Q: The target is a DUF2141 domain-containing protein from Brumimicrobium, with this sequence: MFGQEKSATLIIEVVGMRNNTGKIIGSVFNSKSGFPGTPNLAKYLVEQEITNNSSRIKIENVPFGNYGVSLVHDENSNQRLDTNFIGIPKEGIGMSNNAEGSFGPPSFEEASFEFSKKAQTIQIRIKYY

The starting minibinder is: EDFFNRPTKELKEKAKKLEEELKEEGLIIKKPKFFFDENGNIIVVFNFDVDDEEMKKFVKEFEKRKERYKKLMKKYGVKYVVLMRDGEPVGLIQ

Predicted structure:
């Protein structure tokens, strides 16, 4: 029963960036703990360059299972989600399943997806407020 | 430490009640998104993807209702009600 645990490459195609400035940073969670904004509780941390208003993140040897992804277009490369004077994020944000919460960030359940195939690709669209 | 300001359960329920009252008062322009600052204040956002002419109409109606918004903002601890378009605030009540 336990002999068929498999892993594969998870590919995240990130689209919708308004420019190529800075980079995509983010976190991949395998549970609701810390999702979406606590990198120290994430299973993987990611950082990827942007080319032609897109970015492709590859994570190798990811065990099959349920995951939630939280991304920020970190335009000034300060490793933070900057906010404008109103307190709204001024940088783009993307979640797996393109999840959007109405009252703060979305839940892990809203953003989670099943990773179960070799070289599985998900697409995340960055949104700006 | 956190990228997002997550509301407490109590603050989230308060924002839900605020949304209900906004709806009852006819102050919902479209489905709002609620943000929360680090001090637990509520920020109500109406986000638009419309042309300039249509946006001006929304801004005008929004400004007409300023005092009605302010009453609920005081009741619920709302810091801003804002109209956003393409990442820019185009109408603001505080």
């Amino acid at each position: 029963m336990f002999g068929q645990e498999k892993s594969a490459t998870l590919i995240i195609e990130v689209v919708g960036m308004r420019n190529n400035t800075g980079k995509i940073i983010g976190s991949v969670f395998n549970s609701k703990s810390g999702f979406p904004g606590t990198p120290n509780l994430a299973k993987y941390l990611v950082e990827q360059e942007i080319t032609n208003n897109s970015s492709r993140i590859k994570i190798e040897n990811v065990p099959f299972g349920n995951y939630g992804v939280s991304l920020v277009h970190d335009e000034n490369s300060n490793q933070r989600l900057d906010t404008n004077f109103i307190g709204i994020p001024k940088e783009g944000i993307g979640m797996s399943n393109n999840a959007e919460g109405s009252f703060g960030p979305p839940s892990f359940e809203e953003a989670s997806f099943e990773f179960s195939k070799k070289a599985q690709t998900i697409q995340i669209r960055i949104k700006y407020y | 430490e956190d990228f997002f300001n997550r509301p407490t359960k109590e603050l989230k329920e308060k924002a839900k009640k605020l949304e209900e009252e906004l709806k009852e008062e006819g102050l919902i322009i479209k489905k709002p998104k609620f943000f929360f600052d680090e001090n637990g204040n509520i920020i109500v956002v109406f986000n638009f993807d419309v042309d300039d002419e249509e946006m001006k109409k929304f801004v005008k109606e929004f400004e007409k209702r300023k005092e009605r918004y302010k009453k609920l903002m005081k009741k619920y601890g709302v810091k801003y009600v804002v109209l956003m378009r393409d990442g820019e605030p185009v109408g603001l009540i505080q």

A: Every structure and outcome here comes from computation, with no measured affinities behind it.

Q: The binder's strand residues Phe35 and Ile43 rest on the target, the first on Ile88, Pro89 and Tyr129, the second on Ile86. If I introduce F35E/I43L, does predicted binding go down?

A: Yes, sharply, and no reliable pose emerges. Burying a charge among nonpolar groups is the likely problem, though Leu43 may contribute. The starting design remains the running best.

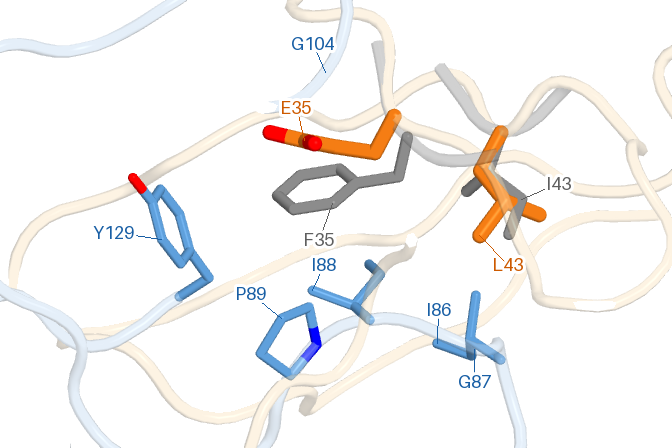
F35E/I43L laid onto the earlier pose near target Ile86, Ile88, Pro89 and Tyr129, with old side chains gray, new ones orange and target residues blue. Here and below, any dashes link polar atoms that lie close in one sampled model; only those that persist from model to model count as bonds in the text.

Q: Binder Lys12, in a helix, touches target Phe103, Lys33 hydrogen-bonds to the target backbone at Gly101 and Gly104, and Met84 meets target Ile88. Before I order K12E/K33G/M84Y, does it hurt predicted binding?

A: Yes, it suffers. Glu12 keeps its contact and Tyr84 adds a hydrogen bond to target Asn84, but Gly33 loses hold of the target. Removing the lysine that secured that loop may outweigh the gain.

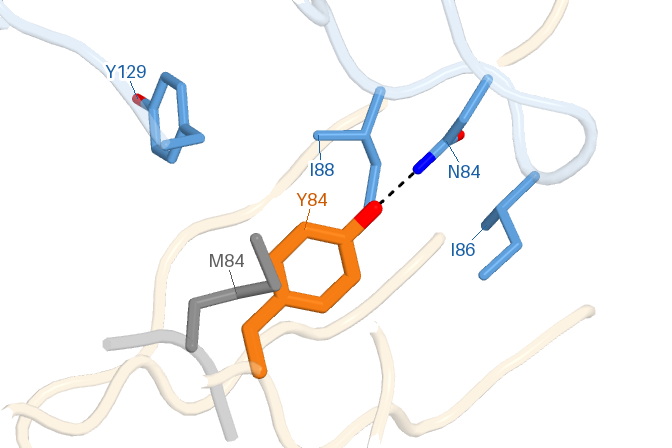
M84Y beside target Asn84, Ile88 and Tyr129.

Q: Asn5, in the binder's opening loop, grazes target Pro105. How is N5Q predicted to fare against the running best?

A: Better, and it becomes the running best. Gln5 only brushes target Gly104 and Pro105, which explains little. The loop may settle differently: binder Phe3 leaves target Gly37 for Gly87, and binder Pro7 reaches target Phe103.

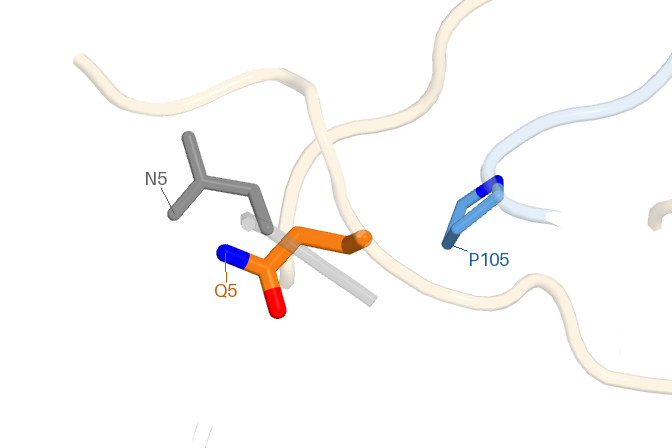
N5Q beside target Pro105.

Q: Binder Phe4 lies against target Leu81, Pro89, Ile93, Met95 and Pro105, while binder Asn47, on a strand, skims target Tyr128 and Tyr129. Is F4Y/N47M predicted to be deleterious?

A: No, it is neutral, and is not kept. Tyr4 preserves most of the ring's contacts and Met47 leans on Tyr129, apparently a fair exchange overall.

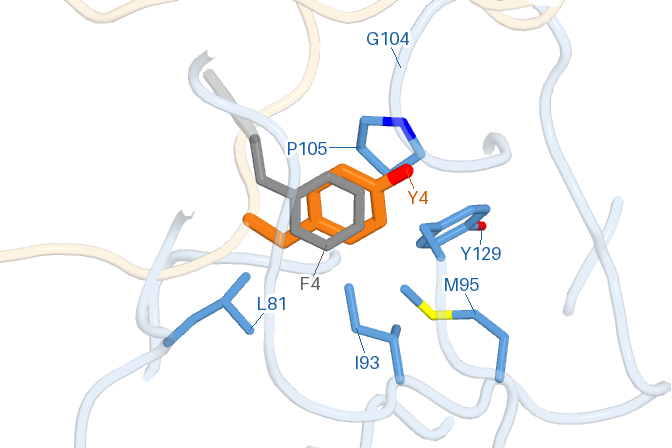
F4Y near target Leu81, Ile93 and Met95, with the old binder laid onto the new pose.

Q: Take that lightly touching Asn47 alone. Up, down or flat: predicted binding after N47K?

A: Flat. Lysine also just skims the target's terminal tyrosines, so it seems to add little. Asn47 stays for now.

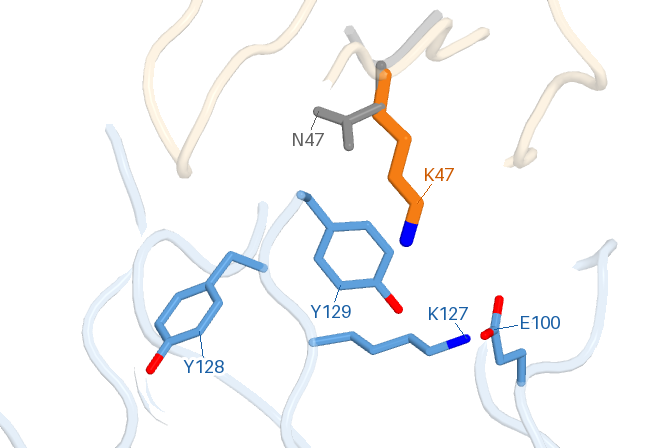
N47K near target Glu100, Tyr128 and Tyr129.

Q: Return to binder Phe35, against target Ile88, Pro89 and Tyr129. Is it true that F35Y leaves predicted binding unaffected?

A: No, it falls steeply. The ring loses Tyr129, and binder Lys33 loses hydrogen bonds to target Glu100 and Gly104. This lone substitution suggests that the site has no room, or no partner, for a hydroxyl.

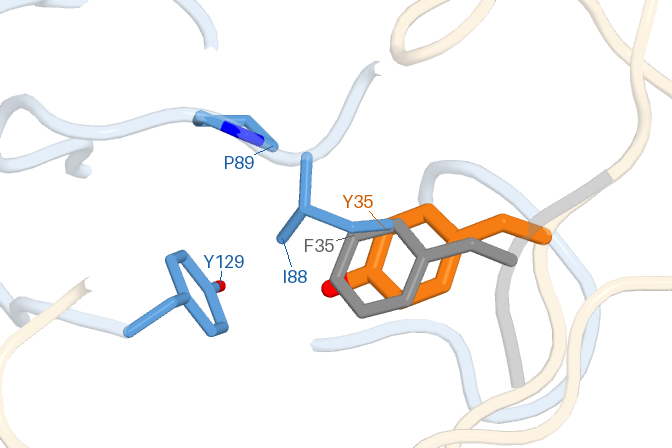
F35Y beside target Ile88, Pro89 and Tyr129.

Q: On the binder, Asp2 grazes target Gly87, Glu38 has no lasting contact, and Pro89, on a strand, touches target Phe85. With D2I/E38K/P89L, does modelled binding go down?

A: No, it goes up, and all three carry forward. Ile2 and Leu89 both meet target Ile86, while Lys38 stays clear. Binder Phe3 now reaches target Ile93, Met95 and Tyr129. Better nonpolar burial is plausible, but no single substitution can take the credit.

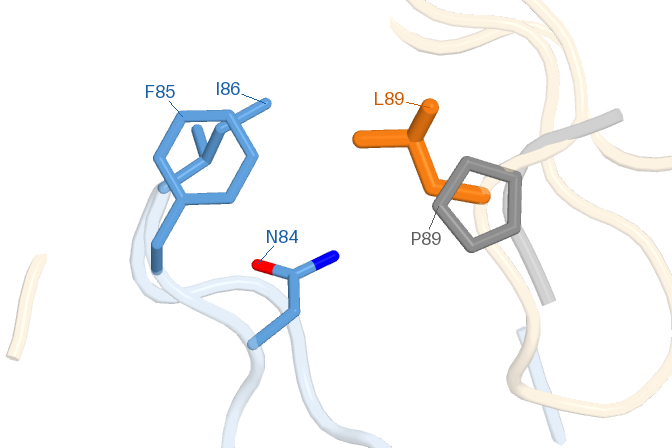
P89L beside target Asn84, Phe85 and Ile86.

Q: Binder Phe3 now nestles among target Pro89, Ile93, Met95 and Tyr129, and Lys33 bonds to the target backbone at Glu100, Gly101 and Gly104. Would F3M/K33E hurt predicted binding?

A: Yes, badly. Met3 makes no steady contact. Glu33 finds a salt bridge with target Lys127 but gives up the backbone bonds, since a carboxylate cannot donate to carbonyls. Either loss could be responsible.

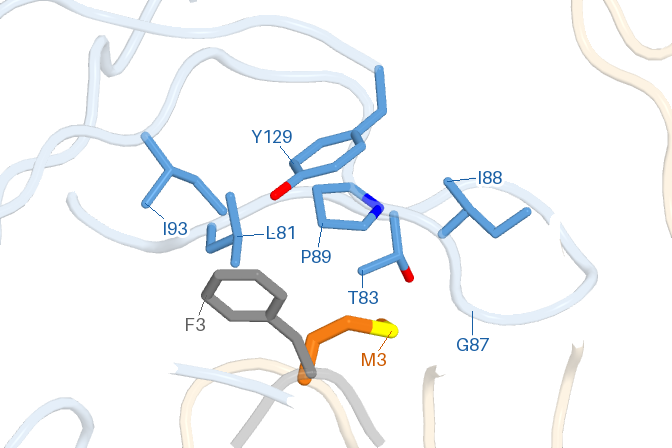
F3M near target Pro89, Ile93 and Tyr129.

Q: Binder Glu19, in the helix, brushes target Phe103, and Leu89 rests on target Ile86. How does E19K/L89Q compare in the predictions?

A: About equally, so it is not kept. Lys19 and Gln89 make only glancing contacts. Both positions seem peripheral, which hints that leucine was not essential to the earlier gain.

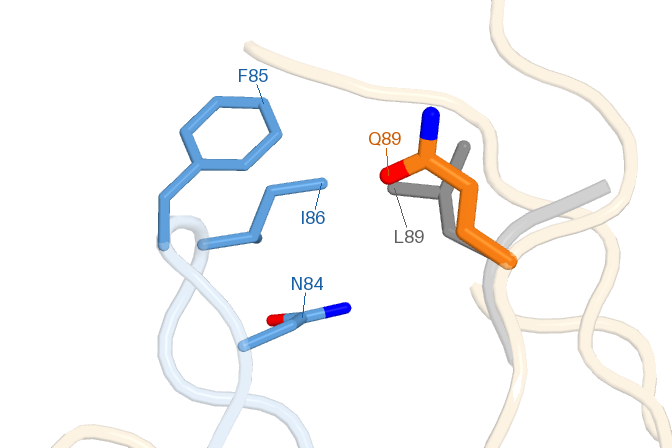
L89Q beside target Asn84, Phe85 and Ile86.

Q: Binder Arg6 hydrogen-bonds to the target backbone at Phe35, Pro105 and Pro106, and Lys33 grips the loop from Glu100 to Gly104. Is R6D/K33N deleterious in the model?

A: Yes. Asp6 merely grazes Pro105, and Asn33 retains the bond to Gly101 but not the others. Long, positive donors probably suit these carbonyls better than short side chains do.

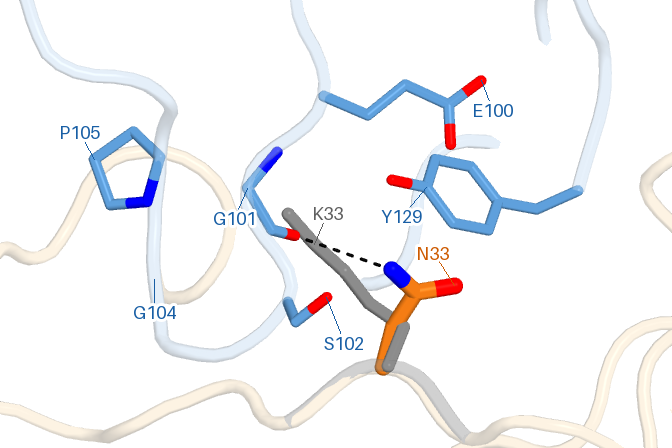
K33N near target Glu100, Gly101, Gly104 and Tyr129.

Q: Take Arg6 again, with those backbone bonds, plus the binder's strand residue Arg85, which skims target Tyr129. Up, down or flat: predicted binding after R6E/R85Y?

A: Far down. Glu6 forms none of arginine's bonds, Tyr85 has no steady contact, and binder Phe35 loses target Ile88. The missing donor is a likely cause, though the tyrosine may share the blame.

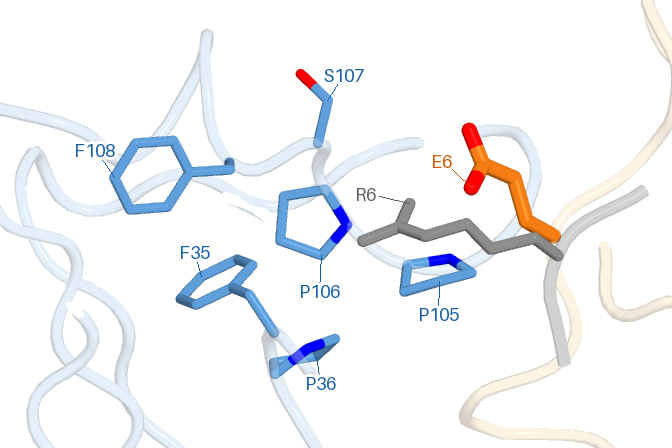
R6E near target Phe35, Pro105 and Pro106.

Q: Binder Phe4 now touches target Pro36, Gly37 and Leu81, Pro7 brushes target Phe103 and Gly104, and Ile43 meets target Ile86. Does F4Y/P7S/I43M leave predicted binding unaffected?

A: No, it drops. Tyr4 keeps the same partners, Ser7 stays marginal, and Met43 loosens against Ile86. That looser fit or a floppier loop without proline could be the cause.

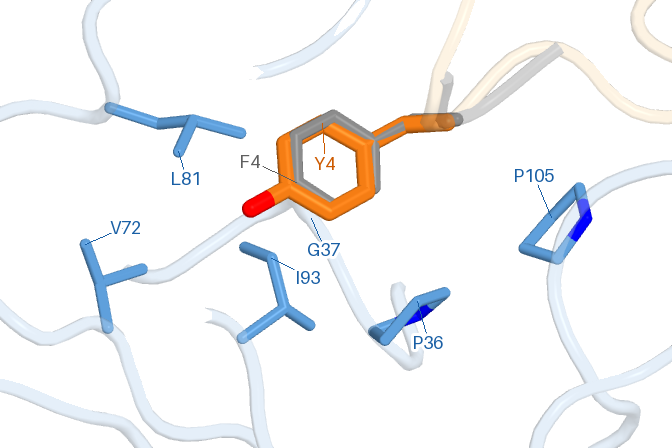
F4Y beside target Pro36, Gly37 and Leu81.

Q: If I change only binder Arg85, with its light touch on target Tyr129, does R85K lower predicted binding?

A: No, it holds steady, and Arg85 stays. Lysine offers similar charge and contact. Binder Asp86 loses its salt bridge with target Arg18 at no evident cost.

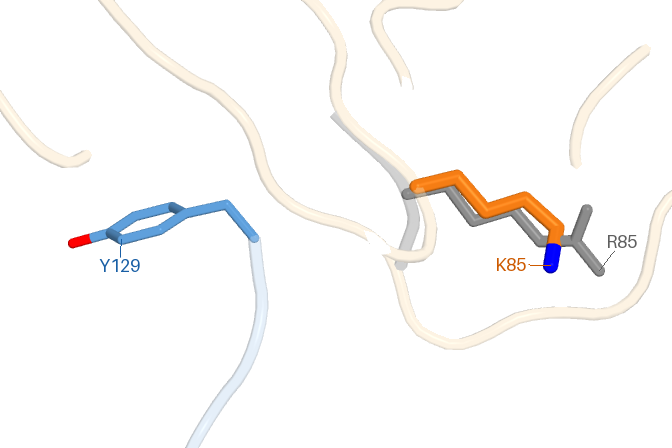
R85K beside target Tyr129.

Q: Binder Pro7 grazes target Phe103, Ala15 sits against that same ring, and the strand residue Val45 meets target Ile88. Before I order P7I/A15F/V45Y, does it hurt predicted binding?

A: Yes, severely, leaving no dependable pose. Aromatic rings may overcrowd the spots that alanine and valine filled, but without contacts that remains a guess.

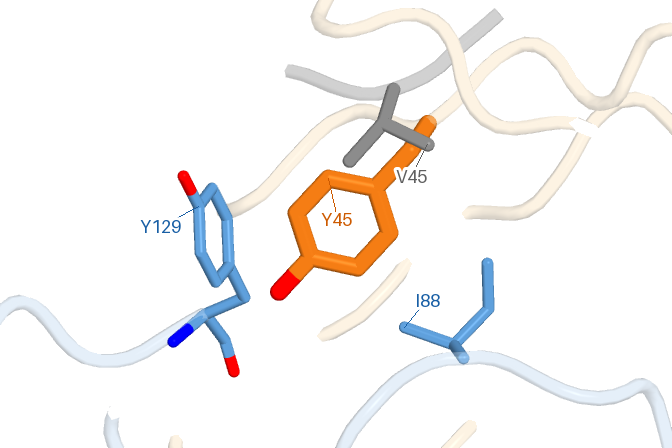
V45Y near target Ile88 and Tyr129.

Q: Binder Arg6 bonds to the target backbone, and Glu19 just reaches target Phe103. How does R6M/E19F fare in the predictions?

A: Much worse. Met6 lies against target Pro105 without hydrogen bonds, and Phe19's closer contact with Phe103 does not compensate. Every replacement of Arg6 so far loses those bonds and fares worse, though always alongside another substitution.

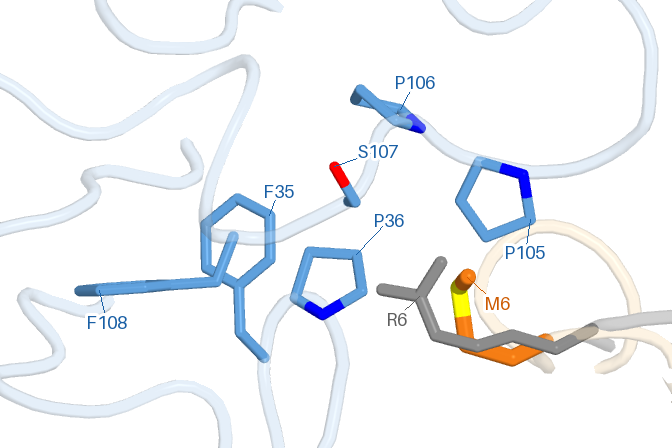
R6M near target Phe35, Pro105 and Pro106.

Q: Binder Asn47 now touches target Tyr129 and bonds to the backbone of Tyr128, while Asp86, in a loop, forms a salt bridge with target Arg18. Is N47K/D86M predicted to be deleterious?

A: No, it is advantageous, and both carry forward. Lys47 pairs with target Glu100. Met86 trades the salt bridge for contact with Tyr128 and keeps the backbone bonds to Arg18 and Tyr129. N47K alone was neutral in an earlier design, which points toward methionine's packing without proving it.

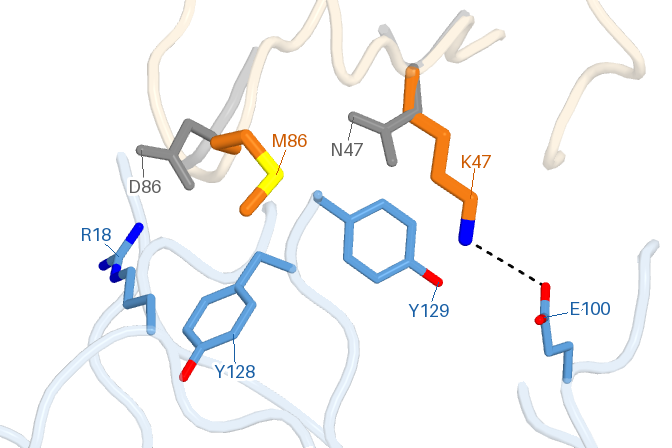
N47K/D86M near target Arg18, Glu100, Tyr128 and Tyr129.

Q: Binder Ile43 rests on target Ile86, and Arg85 now shares a backbone hydrogen bond with target Tyr129. Up, down or flat: predicted binding after I43F/R85K?

A: Flat, so neither is kept. Phe43 still covers Ile86, while Lys85 only brushes Tyr129. Position 43 seems to accept a larger nonpolar group.

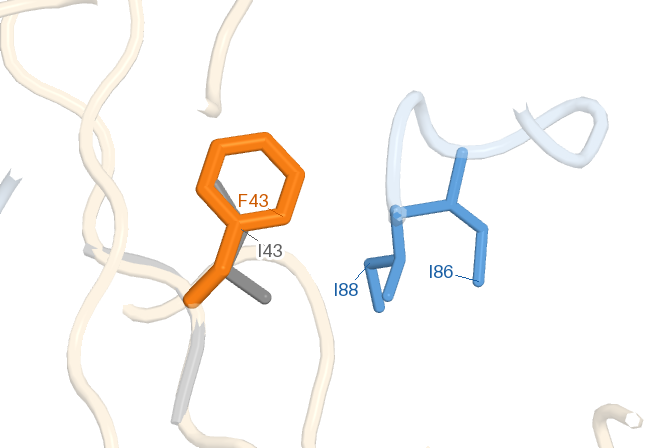
I43F beside target Ile86 and Ile88.

Q: Binder Pro7 lies against target Phe103, and Lys47 touches target Tyr129 while pairing with Glu100. Does P7E/K47A leave predicted binding unaffected?

A: Yes, essentially, and the running best stands. Glu7 still meets Phe103 and Ala47 still meets Tyr129. The salt bridge appears dispensable, again pointing to Met86 for the earlier gain.

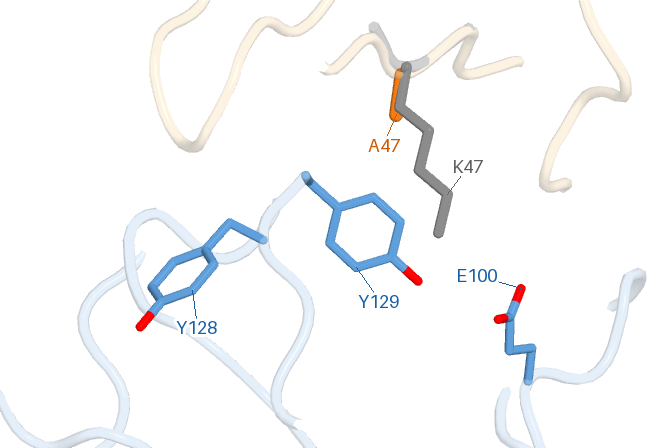
K47A near target Glu100, Tyr128 and Tyr129.

Q: Which design comes out best overall?

A: The one carrying D2I/N5Q/E38K/N47K/D86M/P89L, with a confident modelled interface and far better predicted binding than the start: EIFFQRPTKELKEKAKKLEEELKEEGLIIKKPKFFFDKNGNIIVVFKFDVDDEEMKKFVKEFEKRKERYKKLMKKYGVKYVVLMRMGELVGLIQ

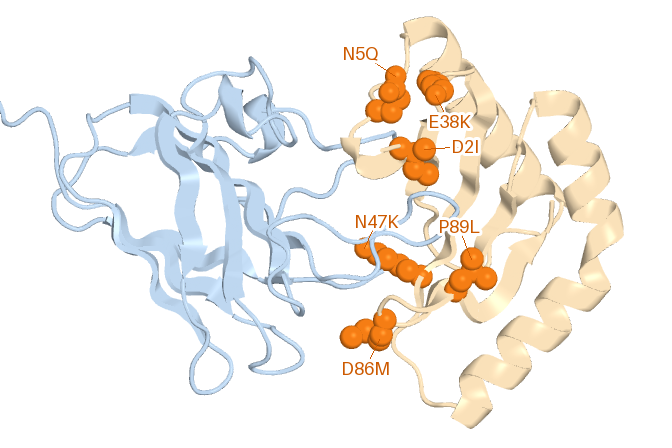
The final complex, with the target pale blue, the binder pale orange and side chains that differ from the start as orange spheres.

Q: What does this target want from a binder?

A: The predictions favor nonpolar cover for the target's Ile86, Ile88 and Tyr129, supplied by the binder's strands. The clearest case is phenylalanine at binder position 35, where even tyrosine is costly. They also favor binder Phe3 against target Ile93 and Met95, and probably Ile2 beside target Ile86 and Met86 against target Tyr128.

The target's backbone from Glu100 to Pro106 appears to want long, positive donors, here Arg6 and Lys33, alongside backbone pairing with binder Phe34. Binder positions 19, 47 and 89 look more forgiving, and the salt bridges seem to matter little.

The predictions argue against added polarity at binder position 35, against acidic, short or nonpolar replacements at 6 and 33, and, less certainly, against bulky rings at 15 and 45. Most of these lessons come from combined substitutions, so they remain inferences.